Client: The target is a protein-serine/threonine phosphatase from Deuterostomia.

Target sequence: MASPGHAHFHLINEITNSLYLTSAYGASSPTALRAKGITCIINISLSFQTPTPKLRDIEFVRIAVDDIPTAQLGVHFDRIADKINSVKKGGGKTVVHCYAGRSRSASSVMAYLMKYEHLTLKQAHVHVKSRRPVIRPNPGFWKQLITYEHRLYGKNSVKMMYTHAGAIPDVYAQELKNFVHL

Starting minibinder: ETVLEKLRKMFGKDGEKFLEELFEILDKAGIFLSDNDTEKLFKLIDPNKELKVNRKQLRAAVKKYEKERKKHPSEFSENINRVFDLFEKVVSQ

Folding the sequences together gives this model.
Amino acid sequence: MASPGHAHFHLINEITNSLYLTSAYGASSPTALRAKGITCIINISLSFQTPTPKLRDIEFVRIAVDDIPTAQLGVHFDRIADKINSVKKGGGKTVVHCYAGRSRSASSVMAYLMKYEHLTLKQAHVHVKSRRPVIRPNPGFWKQLITYEHRLYGKNSVKMMYTHAGAIPDVYAQELKNFVHL
Amino acid sequence: ETVLEKLRKMFGKDGEKFLEELFEILDKAGIFLSDNDTEKLFKLIDPNKELKVNRKQLRAAVKKYEKERKKHPSEFSENINRVFDLFEKVVSQ
């Protein structure tokens, strides 16, 4: 079924009862954040890419990582996941965003789901994609998520495939077969 | 179906289409757009921040892209150039 929310880029999508995922634009509305009970913003972008909000009652955390495959996002996965969990245990709610809400923030939310909700990487991806259909982590972040899953569980649910179009995770293999022929 | 055929179907009728549909087509074609690519695309194709685009707006974005590309060619990634090459083929029909 096609997504009924045709403006998903800027919607604030619920991932769990205490965790949301959105774009920088979606995170720029104090009214929308307060209506969802958000008490913490985790912004995964360089400071010149997205503004820092002036909100008294909402904690702000910046993880300054660019959306390129060589960027070391994975070294922050524990810190990000632990913060989300700490806010949850305190009765609060977290929104995680980057610029478009597709790559950096999506990867970080999947890391949290693996660490604290005990999902495999494949399960985390299926869940987050179902809530925010626009997610598309870059291939480097997929590699870092795969490494993180192995560290957590000693095994992997996702593998990288190496194609003429580059490295892709195997969860994308079926959709690419349906498009790529010419 | 090729990516060009999908894009021609998307923009072949009157009315506005959501940018989510565009990104779904591009993603499934293996054309990855980083956040920087996405920001540049939005500024050209969706200046009013409505997350919608019609054929007329697409044609205008192609013209603006061609002008800006001549002035600042290094500011456009290979993947953005691929996308606008496709858009040019769509609007030239």

Consultant: All structures and binding effects here are computed estimates, untested by experiment.

Client: How does the binder candidate with E20K, F23Y and D27E compare with the starting design in affinity?

Consultant: It is predicted to fall far short. Originally, binder E20 hydrogen-bonds to the backbone of target A7 and H8, F23 lies against target F9 and R102, and D27 forms a salt bridge with R102. The candidate has no reliable placement, so the cause is unclear.

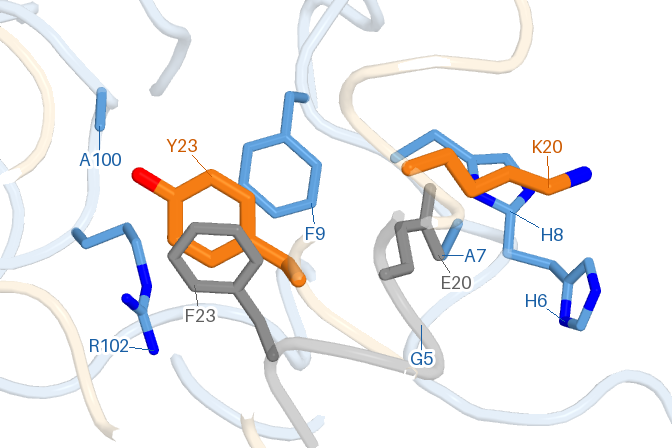
E20K and F23Y near target A7, H8, F9 and R102, with old side chains gray, new ones orange and target residues blue. These views use one predicted model apiece and draw its polar contacts as dashes; the text follows the consensus of the predictions, so the two can differ.

Client: What do D35I and T38V do to recognition of the target?

Consultant: Predicted recognition suffers badly, with no dependable binding mode. Binder D35 pairs with target R104 and hydrogen-bonds to the Y99 backbone, while T38 only grazes the target. Isoleucine can make neither of those D35 bonds, a plausible explanation.

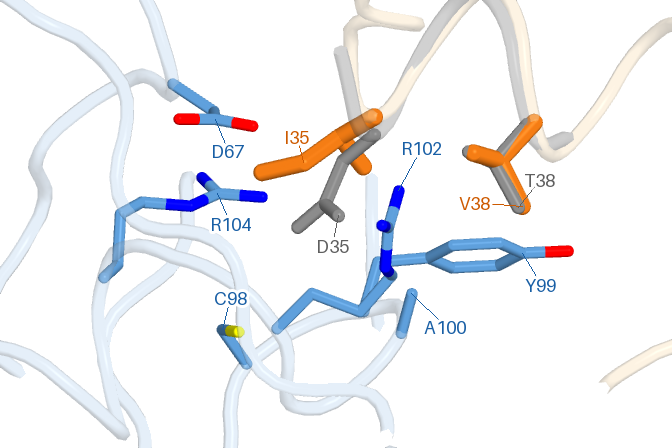
D35I and T38V, overlaid on the earlier pose, near target D67, Y99, R102 and R104.

Client: Do D27E, E39D and L51Y enhance affinity?

Consultant: No, predicted affinity is greatly diminished, and the docking is uncertain. Binder E39 normally meets target Y99, and L51 meets target F9 and H10. D27E has now failed twice, hinting that reaching target R102 takes the right length as well as charge, though other mutations accompany it both times.

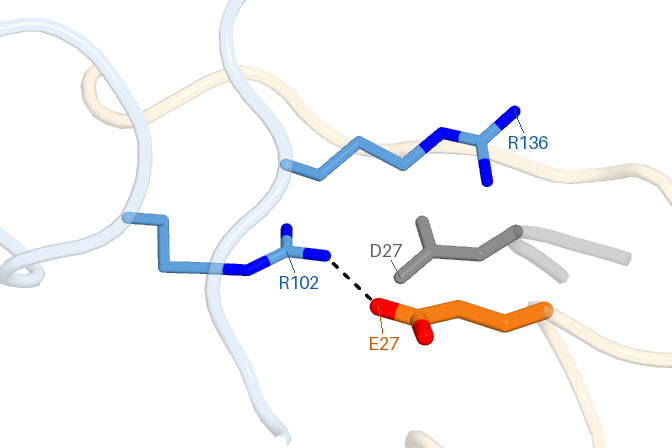
D27E near target R102 and R136.

Client: Do K6I and S34N weaken or strengthen the association?

Consultant: They strengthen it in the prediction. In the first helix, binder I6 keeps the lysine's contact with target F179, offering that ring a fully nonpolar partner. Loop residue S34 hardly reaches target D67, whereas N34 rests against it and hydrogen-bonds to its backbone. Either could help, and both carry forward as the working design.

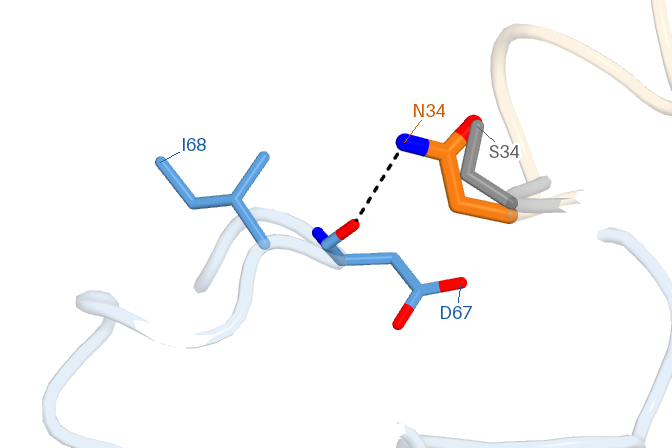
S34N near target D67 and I68.

Client: Do D27N, F32Y and F42Y sacrifice binding strength?

Consultant: Yes, a great deal of predicted strength. Uncharged binder N27 still touches target R136 but loses the R102 salt bridge, a likely cost. Binder Y32 stays on R136, Y42 shifts from target F9 to H10, and the binder's contacts with target E175 and F179 give way to V180 and H181.

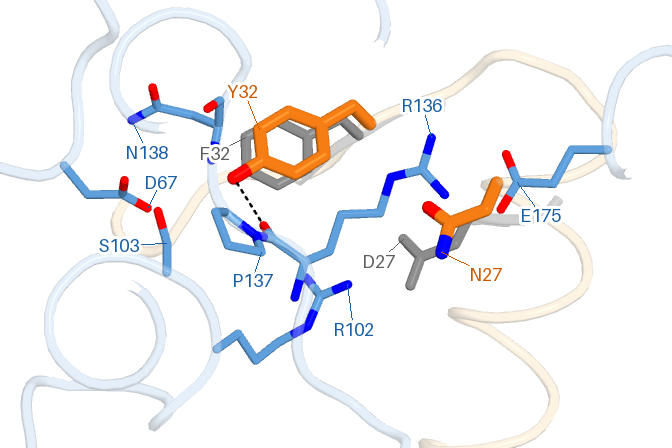
F32Y and D27N near target R102, R136 and N138.

Client: Are F32W and F42M likely to harm binding?

Consultant: Yes, they are predicted to be harmful. Binder W32 keeps target R136 and adds I168, but binder D27 loses its backbone hydrogen bond to R136. Binder M42 and L51 both lose target F9, suggesting that the phenylalanine helps hold that hydrophobic patch together.

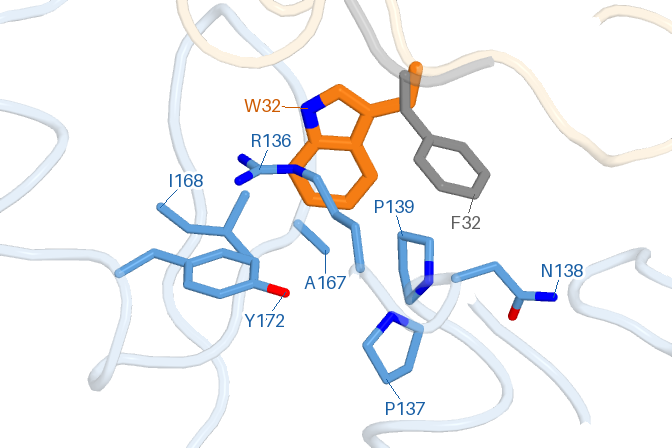
F32W near target R136 and I168.

Client: How does the candidate with L19D, F23Y and D35G compare with the working design?

Consultant: It falls far short in predicted affinity and cannot be placed reliably. Glycine removes the binder carboxylate that pairs with target R104, while the other mutations bring a charge and a hydroxyl near target F9. Any of these could be responsible.

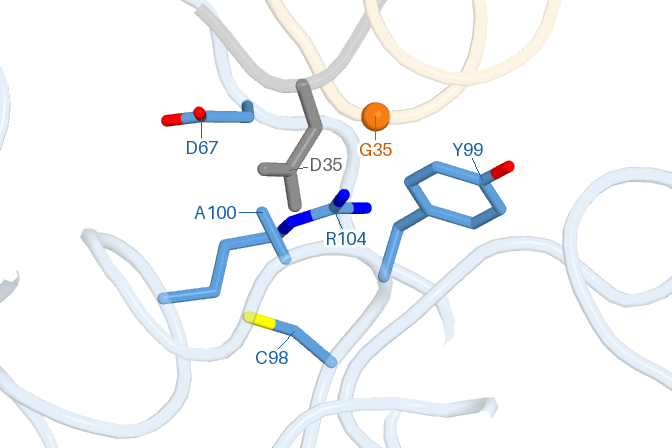
D35G near target D67, Y99, A100 and R104.

Client: How do K28H, L33K and L51M affect recognition?

Consultant: Modelled recognition suffers severely. In the working design, binder K28 lies against target E175 and F179, the L33 backbone bonds to target R102, and L51 touches target F9 and H10. A lysine near R102 might be repelled, but without a trustworthy pose that is conjecture.

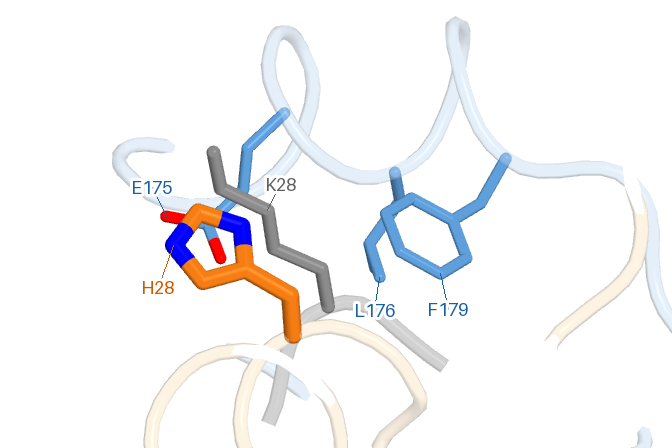
K28H, overlaid on the earlier pose, near target E175, L176 and F179.

Client: Do F32L, E39Q and L51F enhance affinity?

Consultant: Yes, predicted affinity is enhanced. The smaller binder L32 touches target N138 as well as R136, and Q39 keeps target Y99 without a charge. Binder F51 retains target F9 and H10 and reaches Y25, plausibly suiting this aromatic patch. Binder E20 gives up a bond to the target H8 backbone. The credit cannot be divided, and all three join the working design.

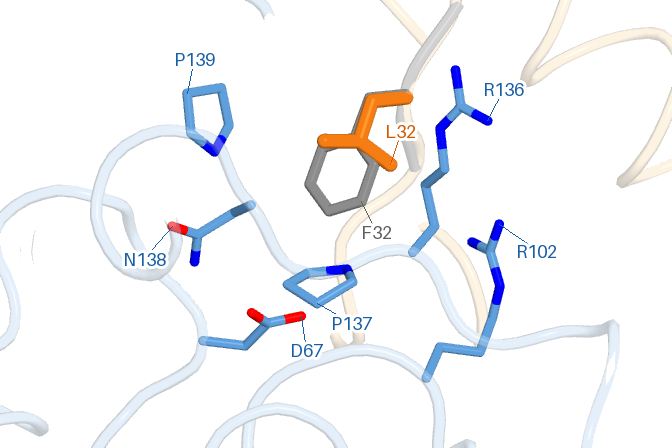
F32L near target R136 and N138.

Client: Do E66K and R82K weaken or strengthen the association?

Consultant: Neither, according to the prediction. Binder position 66 has no lasting target contact with either residue, and R82 merely brushes target L182, which K82 does not. The working design stays unchanged.

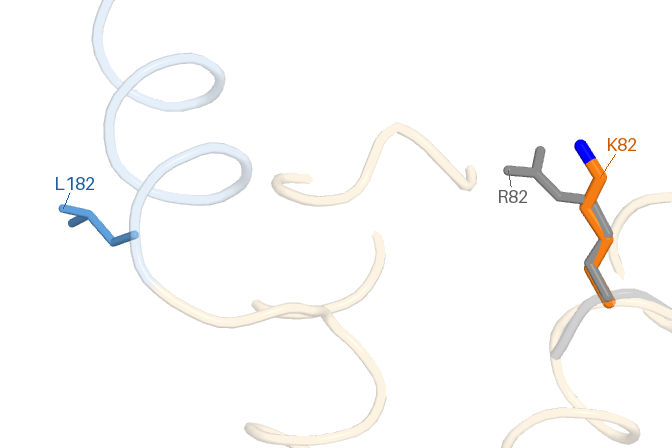
R82K near target L182.

Client: Do E20D, L33I and E88I sacrifice binding strength?

Consultant: Yes, predicted strength drops. Binder D20 still hydrogen-bonds to target H8, and position 88 stays off the interface. However, binder I33 loses the backbone bond to target R102, and neighbouring L32 leaves target R136 and N138. Isoleucine's branching near the backbone may distort this loop.

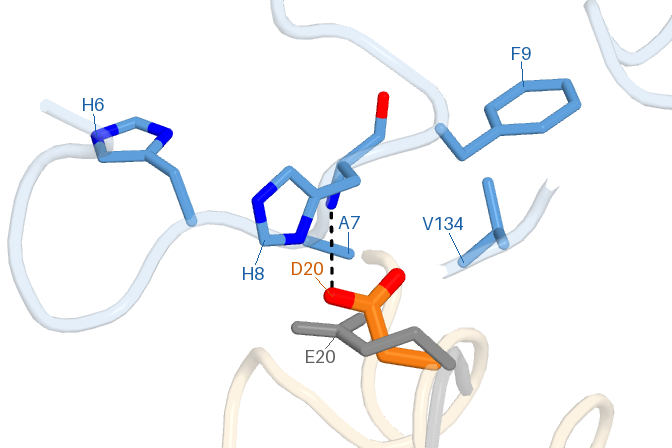
E20D near target A7, H8 and V134.

Client: Are L19Y, L32Y and L44I likely to be harmful?

Consultant: Yes, the prediction is weaker binding. Binder Y32 keeps target R136 and N138 and even adds a hydrogen bond to the R136 backbone, while position 44 remains out of contact. But binder Y19 only skims target F9, where leucine packed, and F51 loses F9 too, which may outweigh the new bond.

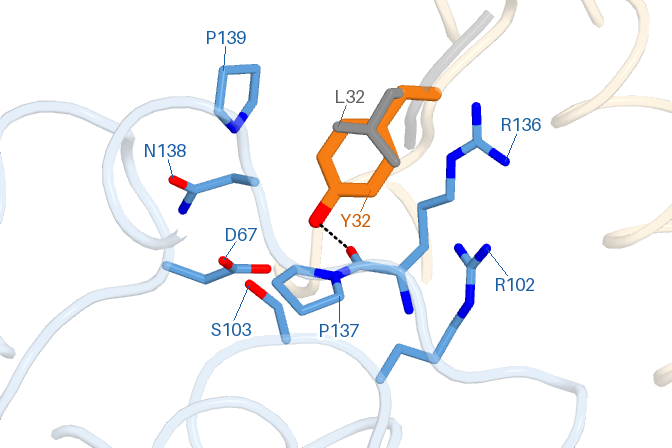
L32Y near target R136 and N138.

Client: How does the candidate with L33A, D35E and F51E compare in affinity?

Consultant: It is predicted to fall far below the working design. Binder E35 preserves the salt bridge to target R104. Binder A33 loses the bond to target R102, and L32 again leaves target R136 and N138. Binder E51 gains hydrogen bonds to the target F9 and H10 backbone but loses Y25. The lost packing probably matters more than the added bonds.

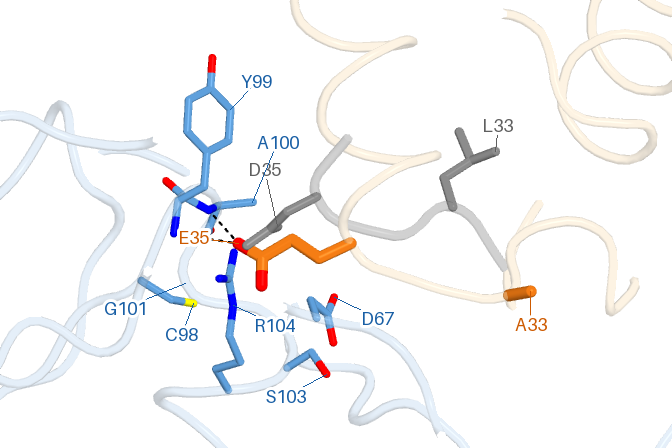
D35E and L33A near target D67, Y99, A100 and R104.

Client: What do F18W, F42Y and F51Y do to recognition?

Consultant: Predicted recognition suffers greatly. Binder W18 trades target H6 and H8 for G5, Y42 loses target F9 and Y99, and Y51 keeps only target H10. Binder L19 also leaves F9. The added hydroxyls may fit poorly in this nonpolar cluster, although the bulkier tryptophan could contribute.

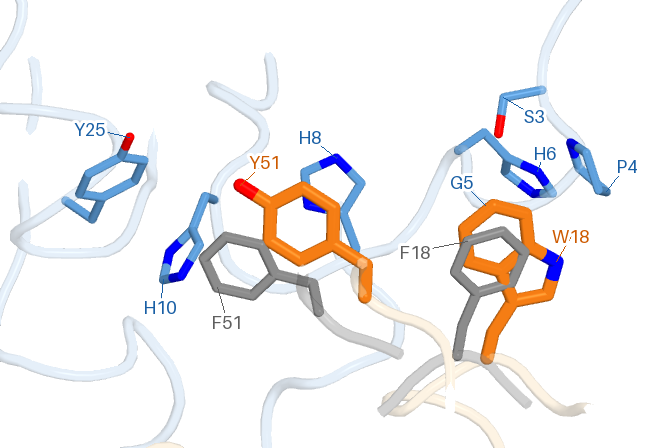
F51Y and F18W near target G5, H6, H8, H10 and Y25.

Client: Do E20K and I25F enhance affinity?

Consultant: No, predicted affinity is sharply diminished. Binder K20 stays beside target H8 but loses the glutamate's hydrogen bond. Binder F25 moves from target F179 to V180, and I6 and K28 lose F179 too. Both the charge reversal and the extra bulk are suspects.

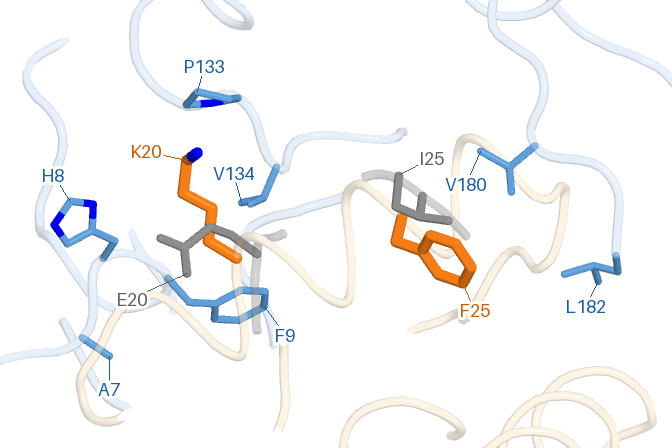
E20K and I25F near target H8, V134 and V180.

Client: Do F18E and R82K weaken or strengthen the association?

Consultant: They are predicted to do neither. Binder E18 loses the phenylalanine's contact with target H6 but hydrogen-bonds to H8, perhaps an even trade, and K82 again lacks a stable contact. Neither mutation is kept.

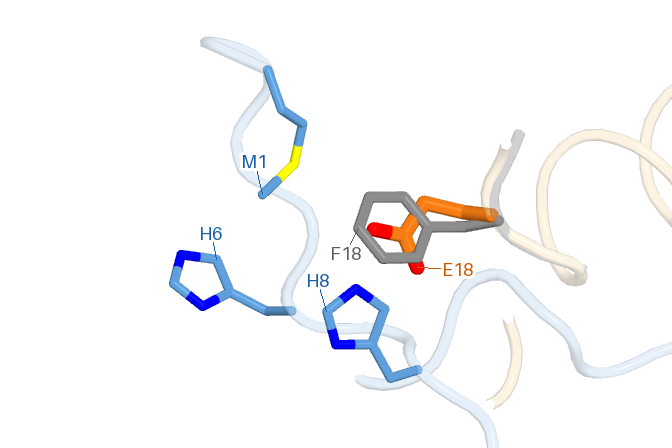
F18E near target H6 and H8.

Client: Do K28R and A29M sacrifice binding strength?

Consultant: Yes, modelled strength declines. Binder R28 keeps target E175 but loses F179. Binder M29 reaches F179 instead of the alanine's partner, target L182, while I6 loses F179 and F51 loses target F9. Larger side chains may crowd this end of the second helix.

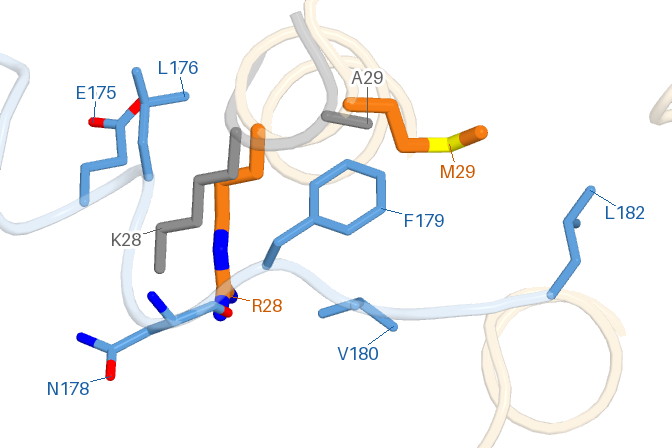
K28R and A29M near target E175, F179 and L182.

Client: Are F18E and E20D likely to harm binding?

Consultant: No, they are predicted to be neutral. Binder E18 keeps target H6 but not H8, while D20 hydrogen-bonds to both the side chain and backbone of H8. This tolerance makes L33I a likelier cause than E20D of their earlier joint loss. The working design is unchanged.

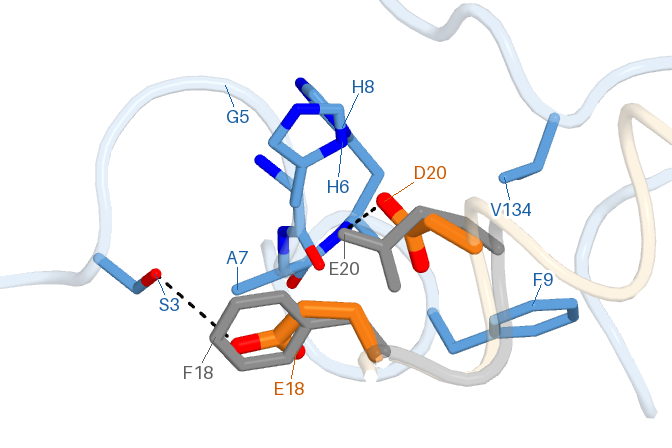
E20D and F18E near target H6, A7, H8 and V134.

Client: Which design is best overall?

Consultant: The working design, carrying K6I, F32L, S34N, E39Q and L51F. It is predicted to bind better than the start, with a confidently modelled interface in which binder N34 still touches target D67, though without its earlier hydrogen bond.

Final sequence: ETVLEILRKMFGKDGEKFLEELFEILDKAGILLNDNDTQKLFKLIDPNKEFKVNRKQLRAAVKKYEKERKKHPSEFSENINRVFDLFEKVVSQ

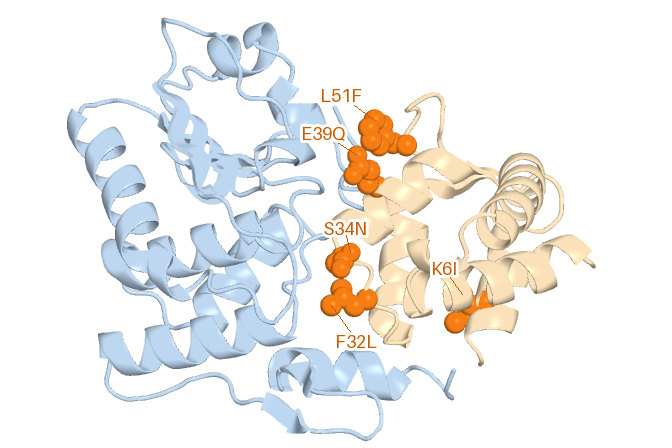
The final complex, with the target pale blue, the binder pale orange and side chains that differ from the start as orange spheres.

Client: What does this target want from a binder?

Consultant: The predictions favor acidic partners for its arginines: binder D27 for target R102 and D35 for target R104. Between them, they favor leucines at binder positions 32 and 33, in a loop that lies against target R136 and N138 and bonds through its backbone to R102. Binder position 20 suits either acid beside target H8, and position 18 tolerates phenylalanine or glutamate.

They also favor two largely hydrophobic patches. Binder L19, F23, F42 and F51 surround target F9, with F51 extending to Y25. Binder I6, I25 and K28 cover target F179, with small A29 against L182.

They disfavor removing the charge at 27 or 35, lysine at 20, replacing L33, tyrosines around target F9 and extra bulk near target F179. Since mutations come in groups, these are patterns rather than isolated effects, but extra hydrogen bonds repeatedly fail to rescue candidates that lose packing.